# Mutations at the interface between a nanobody and the YfhG lipoprotein

The nanobody covered a mostly helical surface of the YfhG lipoprotein from Alteromonadaceae, where a patch of aromatic and aliphatic side chains was accompanied by acidic residues and lysines. All structures and changes in binding described here came from calculation, not experiment.

Target sequence: MKKLHSIIVSGVLMLTGCEILAPKPIPVTEIKPPEKTQFCLFNADMAVEKNCELTYWLTYWVEHDELSWPKRKEMIAQLGNTSGELMKKVLLSQGKGTPYQNRLRAQGWADEILPTLTEQMKQLLFVLVYKPSQELLEFESALTILTRINTNQSKELDIQQQRLFEQQQQIDQLLKIEASMMEKKEGINQ

Starting nanobody sequence: EVQLLESGGGEVQPGGSLRLSCAASGFIFSRYNMHWYRQAPGKQREWVSTINEGGITNYASSVKGRFTISRDNAKNTLYLQMSSLRAEDTAVYYCAKIDPDYEEEKFYFYWGQGTLVTVKP

Predicted structure:
Amino acid sequence: MKKLHSIIVSGVLMLTGCEILAPKPIPVTEIKPPEKTQFCLFNADMAVEKNCELTYWLTYWVEHDELSWPKRKEMIAQLGNTSGELMKKVLLSQGKGTPYQNRLRAQGWADEILPTLTEQMKQLLFVLVYKPSQELLEFESALTILTRINTNQSKELDIQQQRLFEQQQQIDQLLKIEASMMEKKEGINQ
Amino acid sequence: EVQLLESGGGEVQPGGSLRLSCAASGFIFSRYNMHWYRQAPGKQREWVSTINEGGITNYASSVKGRFTISRDNAKNTLYLQMSSLRAEDTAVYYCAKIDPDYEEEKFYFYWGQGTLVTVKP
């Protein structure tokens, strides 16, 4: 039984070796690379260098974010006004130490290129440029108001201190008059 | 309220010219960038041209050299001079204003009703 099964299995394997060796070949499906979600900054009809290479733009931003503001300002001054150059100016303006007025100018540059951006890039630009600029404006306004209040309170305190000093002088003068009147009473009564 | 009203559309032969106008009200026109967009039948609305508050212009590559955007701040009017028109320029043309909306954290578009430009093949 087992020996016959082994012989039959061996013979069947030689014959079914063709059967086993003839499982349907794996279809030659080209192994397609994973579907790529392409992120482009500008709409397709814009002639912008590296338009759909998001890593280029992120690397540009990261590499220049560590530079001091005076260096970034110099770089901005050397850029022109093509859509890609305006985007670079916007990115160079987002780093630490950029003055508030220069961030507002960058928002103006962003406004100029806004219609040429893909919807995804519009949303990203809102988060990276418009929202932080609005938050800084609100902070700057609050700080200005608080400074004015502190200044006014300091001035009022000075005025009150001056009035207290003047009142003390008046009290001192009255006490001198009262003491002089007390001396006259004592002299009258002797 | 922001209001934009386009006019000047019509039928034209290839190579012809048209001038579109957009009457604006409800905002200080001179302080804002203004835009033209268009939408061909069955297609998405696409940007055509922008003029900023200082008069600097920009154009989609498909219309550059053929279209001229301009503005008259005294009349609160935006213009688009179209020349060398082609069949693919057939579309409804829209005047647009784009503002940030900080509550919704997105840009809000104000559109006119549009004016139809037909370039007969």

Residues were numbered sequentially along each chain, not by an antibody scheme. At the start, binder CDR3 residues I98, P100, Y102 and F107 together covered target L114, F126 and Y130, while binder E105 paired with target K131. Binder H35 and framework W47 rested against target P115, and binder N52 hydrogen-bonded to target E112. All mutations were in the binder, and each variant was built on, and compared with, the best design so far.

## N58→H + D101→F

N58 in CDR2 grazed target M46, S83 and T116, and D101 in CDR3 grazed target F126. The variant was predicted to bind much more weakly and was discarded. It could not be placed reliably on the target, and neither mutation could be singled out as the cause.

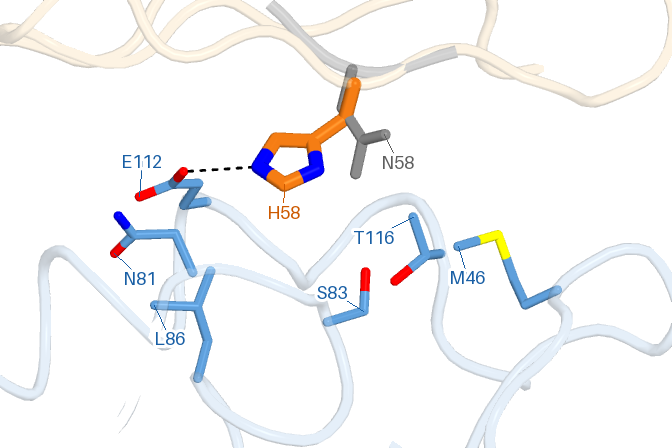
N58→H near target M46, S83 and T116, with the old side chain in gray, the new one in orange and target residues in blue. The close-ups each come from a single predicted structure, whose polar contacts are dashed; some don't hold up in repeat predictions, and the text doesn't count them.

## K106→R

K106 in CDR3 made only marginal contact with target F126. The predicted effect of arginine was positive, and the mutation was carried forward. R106 touched F126 just as lightly, so the contacts did not explain the gain.

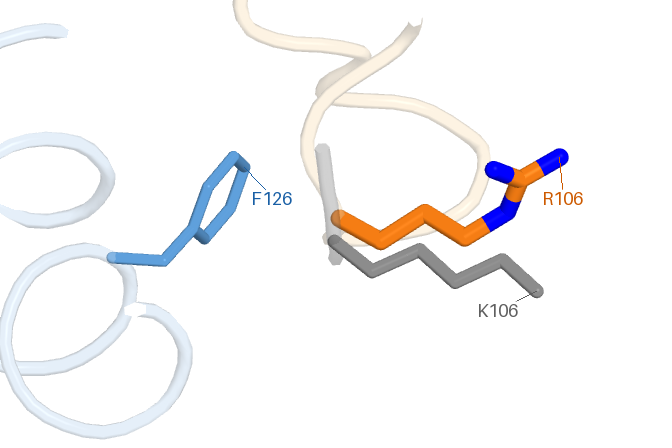
K106→R beside target F126.

## N33→Y + F107→Y

N33 in CDR1 brushed target G108, D111 and E112, whereas F107 in CDR3 sat among target L114, K122, F126 and Y130. The calculation strongly disfavored the pair, which was dropped. No dependable binding mode emerged. Added bulk at position 33 or a hydroxyl in the largely nonpolar surroundings of position 107 could have been responsible.

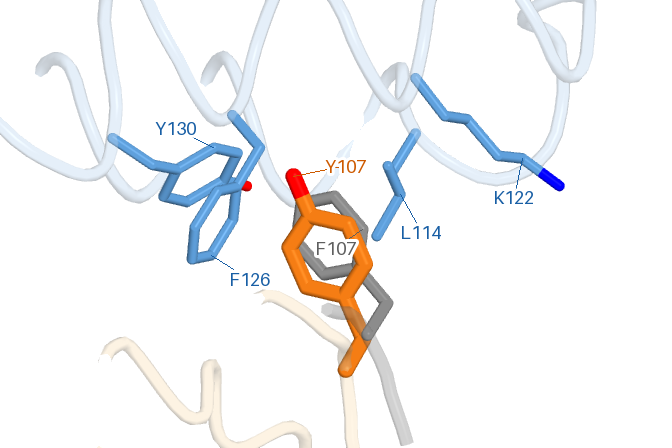
F107→Y among target L114, K122, F126 and Y130.

## Y102→V

Y102 in CDR3 lay against target F126, Y130 and Q134. The valine variant scored far below the best design so far, and tyrosine was retained. The modelled complex was uncertain, but a short, branched side chain probably could not replace the broad face that the ring offered to the target's aromatics.

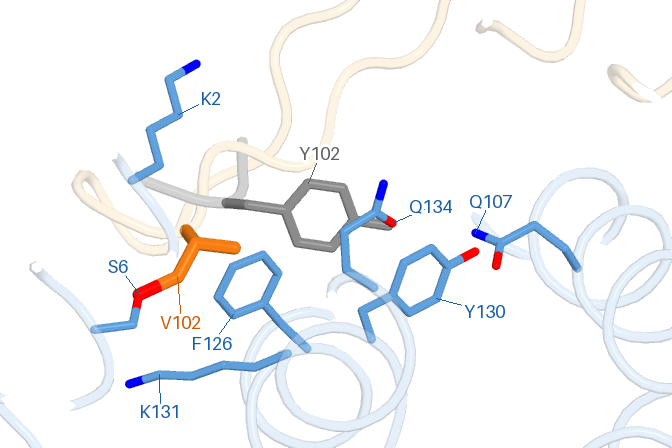
Y102→V with target residues including F126, Y130, K131 and Q134.

## N52→R + E103→Y

N52 in CDR2 leaned on target E112 and hydrogen-bonded to it, while E103 in CDR3 had no persistent partner. Together the mutations were predicted to be strongly deleterious, and neither was kept. The binder had no well-defined placement. Arginine may have been too long to reproduce the asparagine's bond despite its complementary charge, although E103→Y could also have contributed.

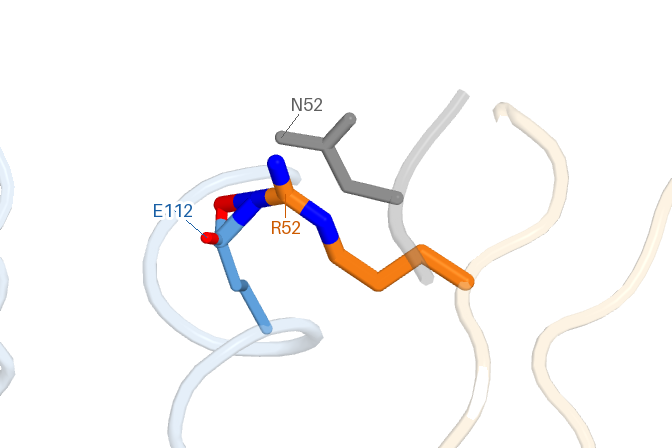
N52→R next to target E112.

## H35→I + T50→F

H35 in CDR1 rested on target P115, which T50 in CDR2 only skimmed. Much weaker binding was predicted, and the variant was set aside. Its geometry was too uncertain for contacts to be assigned. Loss of the histidine ring against the proline was one possible cause, and crowding between the new side chains another.

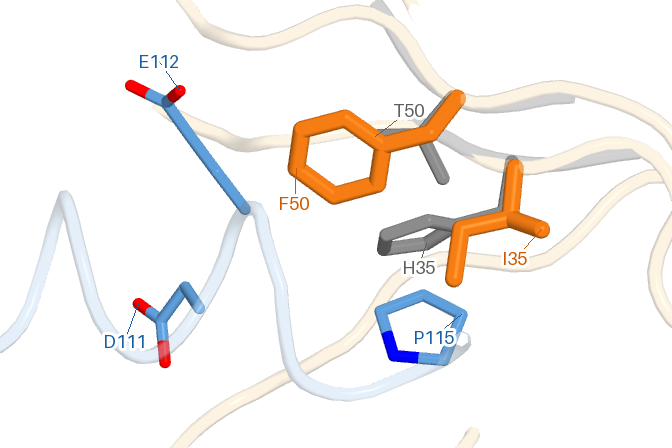
H35→I + T50→F, overlaid on the earlier design's pose, near target D111, E112 and P115.

## N33→R + P100→W

N33 lay at the fringe of target G108, D111 and E112, and P100 in CDR3 pressed against target F126 and Y130. This variant was disfavored by the calculation and was not kept. The binder adopted a different pose, in which R33 formed a salt bridge with target D111 and W100 met target Q123 and F126 but not Y130. The compact proline may have suited the aromatic patch better, though the two mutations were not separated.

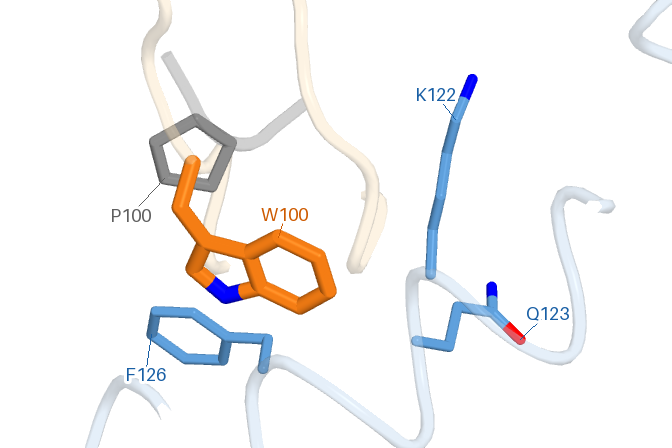
P100→W near target K122, Q123 and F126, with the old binder overlaid on the new pose.

## E105→D

E105 in CDR3 lay against target K131 and formed a salt bridge with it. Shortening the side chain was predicted to be neutral, so the best design so far was unchanged. D105 preserved the salt bridge and also contacted target F126, suggesting that either acid could reach the lysine.

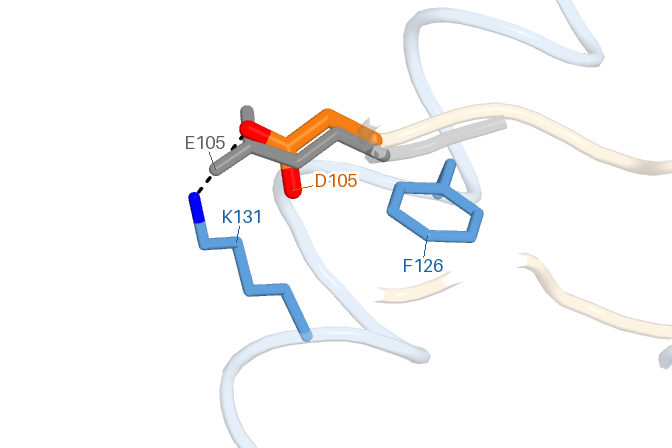
E105→D with target F126 and K131.

## N58→R + E105→D

N58 had only glancing contacts with target M46, S83 and T116, and E105 was paired with target K131. The variant was predicted to bind more tightly, and both mutations were adopted. R58 hydrogen-bonded to the backbone of target N81, lay against L86 and E112, and formed a salt bridge with E112. Binder D105 maintained the pairing with target K131. Because E105→D alone had been neutral, the gain probably came from arginine, whose length and charge engaged groups that asparagine had left unused.

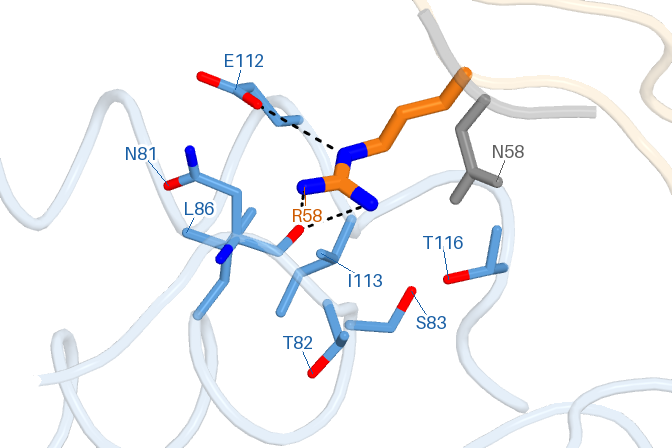
N58→R with target residues including N81, S83, L86 and E112.

## F107→Y

F107, nestled among target L114, K122, F126 and Y130, was now mutated alone. The predicted effect was large and negative, and phenylalanine stayed. Y107 kept the same neighbors and added a hydrogen bond to the backbone of target K122, so the contacts did not account for the loss. A cost of removing the hydroxyl from water was one possibility.

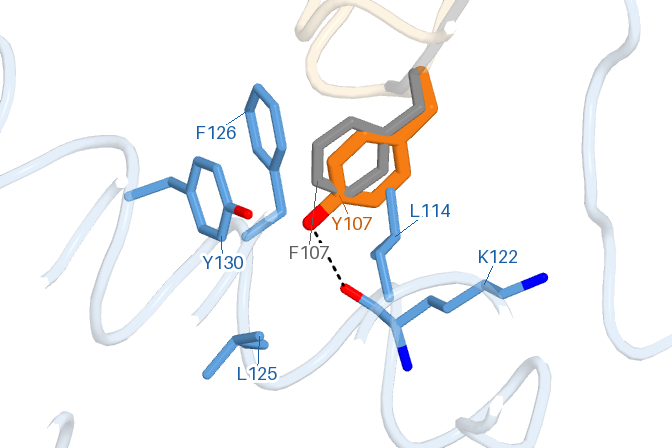
F107→Y among target L114, K122, L125, F126 and Y130, with the old binder overlaid on the new pose.

## H35→W + P100→M

H35 contacted target P115, and P100 contacted target F126 and Y130. This combination scored far below the best design so far and was discarded. No reliable arrangement of the complex was found. Tryptophan may have been too large beside target P115, or replacing the binder's proline may have loosened CDR3.

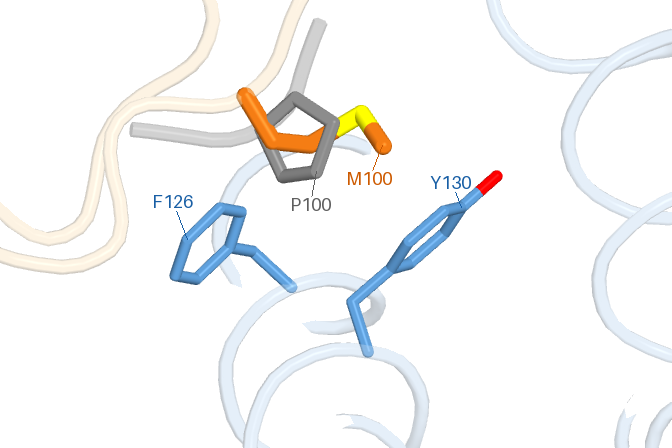
P100→M beside target F126 and Y130.

## T50→N + E104→K

T50 lightly touched target E112 and P115, while E104 in CDR3 made no lasting contact. The calculation favored this variant, which became the best design so far. N50 hydrogen-bonded to the backbone of target E112, although binder R58 lost its salt bridge to that residue, and K104 found no steady partner. The new hydrogen bond was a plausible source of the gain, but the charge reversal at position 104 could also have mattered.

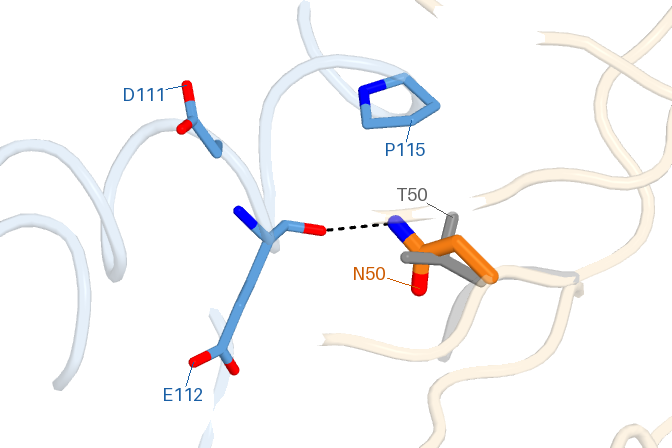
T50→N near target D111, E112 and P115.

## H35→I + N50→K

H35 sat against target P115, and N50 was bonded to the backbone of target E112. The pair was predicted to be strongly deleterious and was not retained. The binder's position could not be established. Every variant that replaced H35 had fared badly, hinting that its ring mattered, but each had also carried a second mutation.

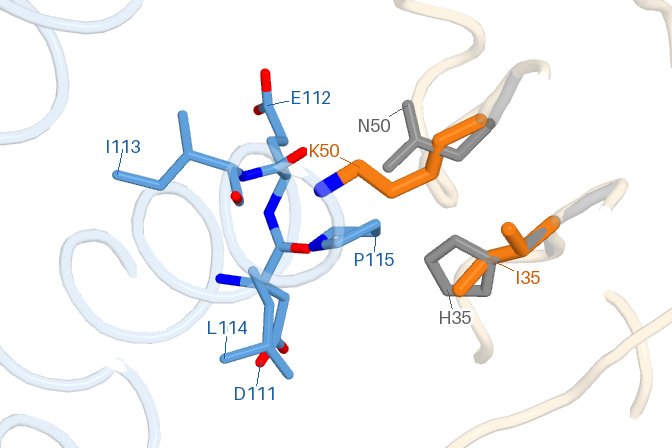
H35→I + N50→K, overlaid on the earlier design's pose, beside target D111 through P115.

## N50→Y

N50, with its hydrogen bond to the backbone of target E112, was replaced on its own. The variant scored about level with the best design so far, and asparagine was kept. Y50 lay against target D111 and E112. Binder N33 gained a hydrogen bond to target D111, binder R58 regained its salt bridge, and binder D105 made a backbone hydrogen bond with target Q123. Binder N52, however, lost its hold on target E112, and these changes apparently offset one another. Tolerance of a ring here also pointed toward H35→I as the greater liability in H35→I + T50→F.

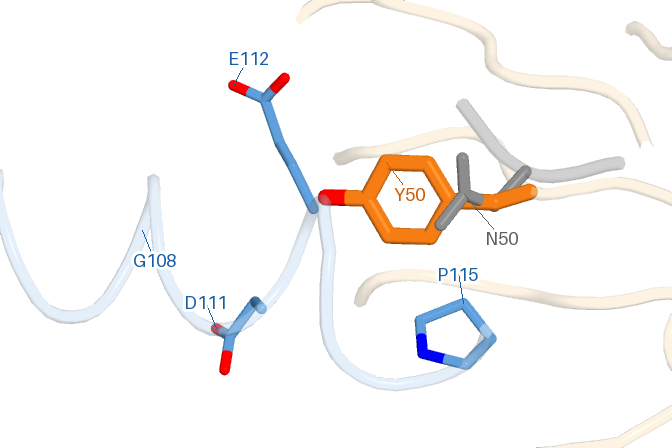
N50→Y with target G108, D111, E112 and P115.

## R58→N + R106→K

These mutations restored two starting residues. R58 had hydrogen-bonded to target S83 and the backbone of N81 and rested on E112, while R106 had grazed target Q123 and F126. The variant was predicted to bind far more weakly, so both arginines remained. The pose shifted, N58 hydrogen-bonded to target W109 instead, and binder N52 no longer lay against target E112. The result agreed with the earlier gains at both positions without showing which mattered more.

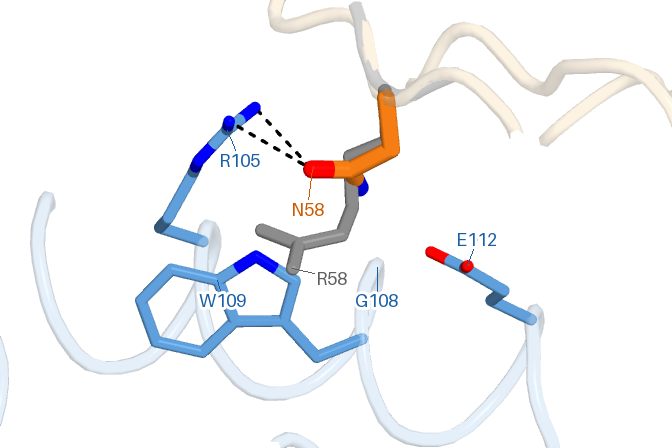
R58→N near target R105, G108, W109 and E112, with the old binder overlaid on the new pose.

## R58→S + F107→W

R58 spanned target N81, S83 and E112, and F107 occupied the site lined by target L114, K122, F126 and Y130. The predicted effect was strongly negative, and the variant was dropped. S58 made no consistent contact, whereas W107 retained the phenylalanine's neighbors and hydrogen-bonded to the backbone of target K122. Binder D105 gained a backbone hydrogen bond with target Q123, but binder N50 lost its bond to target E112, and binder N52 and Y102 lost packing against target E112 and Y130, respectively. Serine was probably too short to anchor CDR2, although this variant alone could not distinguish the two mutations.

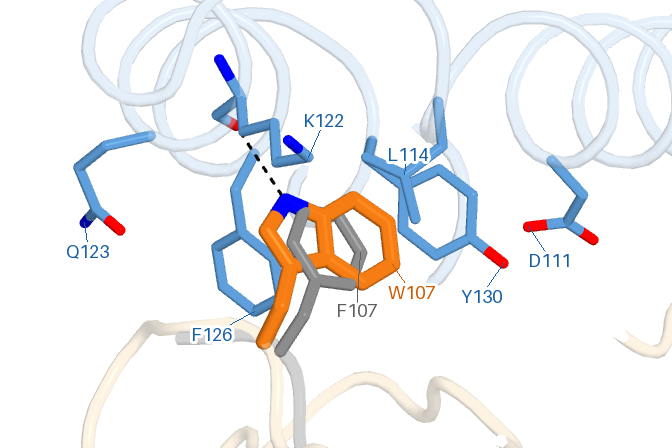
F107→W with target residues including L114, K122, Q123, F126 and Y130.

## E53→S + F107→W

E53 in CDR2 had no stable contact with the target, and F107 lay among target L114, K122, F126 and Y130. This pair was predicted to be beneficial and was adopted. S53 likewise had no partner, while W107 filled the same site and bonded to the backbone of target K122. Binder R58 exchanged its hydrogen bond to target S83 for contact with L86 and a salt bridge with E112, and binder D105 gained the backbone bond with target Q123.

The indole may have supplied a hydrogen bond while remaining largely nonpolar, though its effect was not isolated from that of E53→S. Its acceptance here suggested that R58→S had caused the preceding loss.

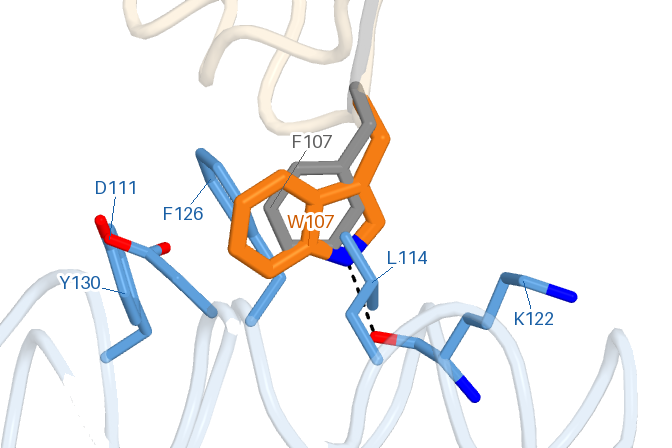
F107→W among target D111, L114, K122, F126 and Y130.

## T50→N + E53→S + N58→R + E104→K + E105→D + K106→R + F107→W

The best design overall carried these seven mutations. It was predicted to bind much more tightly than the starting nanobody, and its interface was modelled with confidence.

Final nanobody sequence: EVQLLESGGGEVQPGGSLRLSCAASGFIFSRYNMHWYRQAPGKQREWVSNINSGGITRYASSVKGRFTISRDNAKNTLYLQMSSLRAEDTAVYYCAKIDPDYEKDRWYFYWGQGTLVTVKP

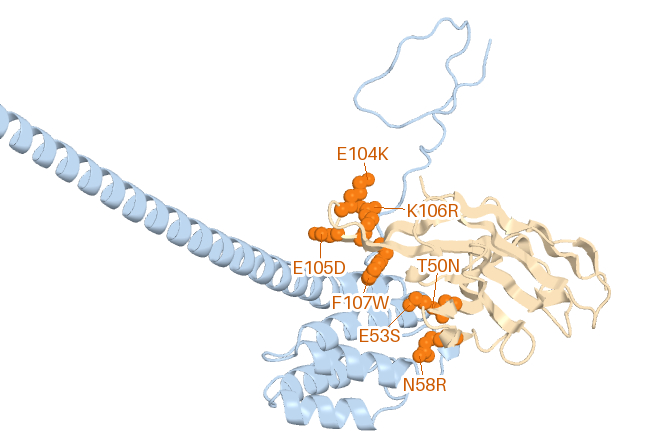
The whole complex, with the target in pale blue, the binder in pale orange and the side chains that differ from the start as orange spheres.

The predictions favored a binder that covered target L114, F126 and Y130 with a nonpolar CDR3 face: I98, a compact proline at 100, an aromatic ring at 102, and tryptophan or phenylalanine at 107. Either acid at binder position 105 served to pair with target K131, and arginine was preferred to lysine at binder position 106 for reasons the contacts did not reveal. Around target E112, the calculations favored hydrogen-bonding asparagines at binder positions 50 and 52, with tyrosine an alternative at 50, and a long, cationic arginine at 58 that also reached the backbone of target N81. Binder H35 and W47 supplied rings against target P115.

The predictions argued most directly against Y102→V and F107→Y. Replacing binder H35, N52, R58 or P100, or enlarging N33, was also disfavored, although that evidence came from paired mutations.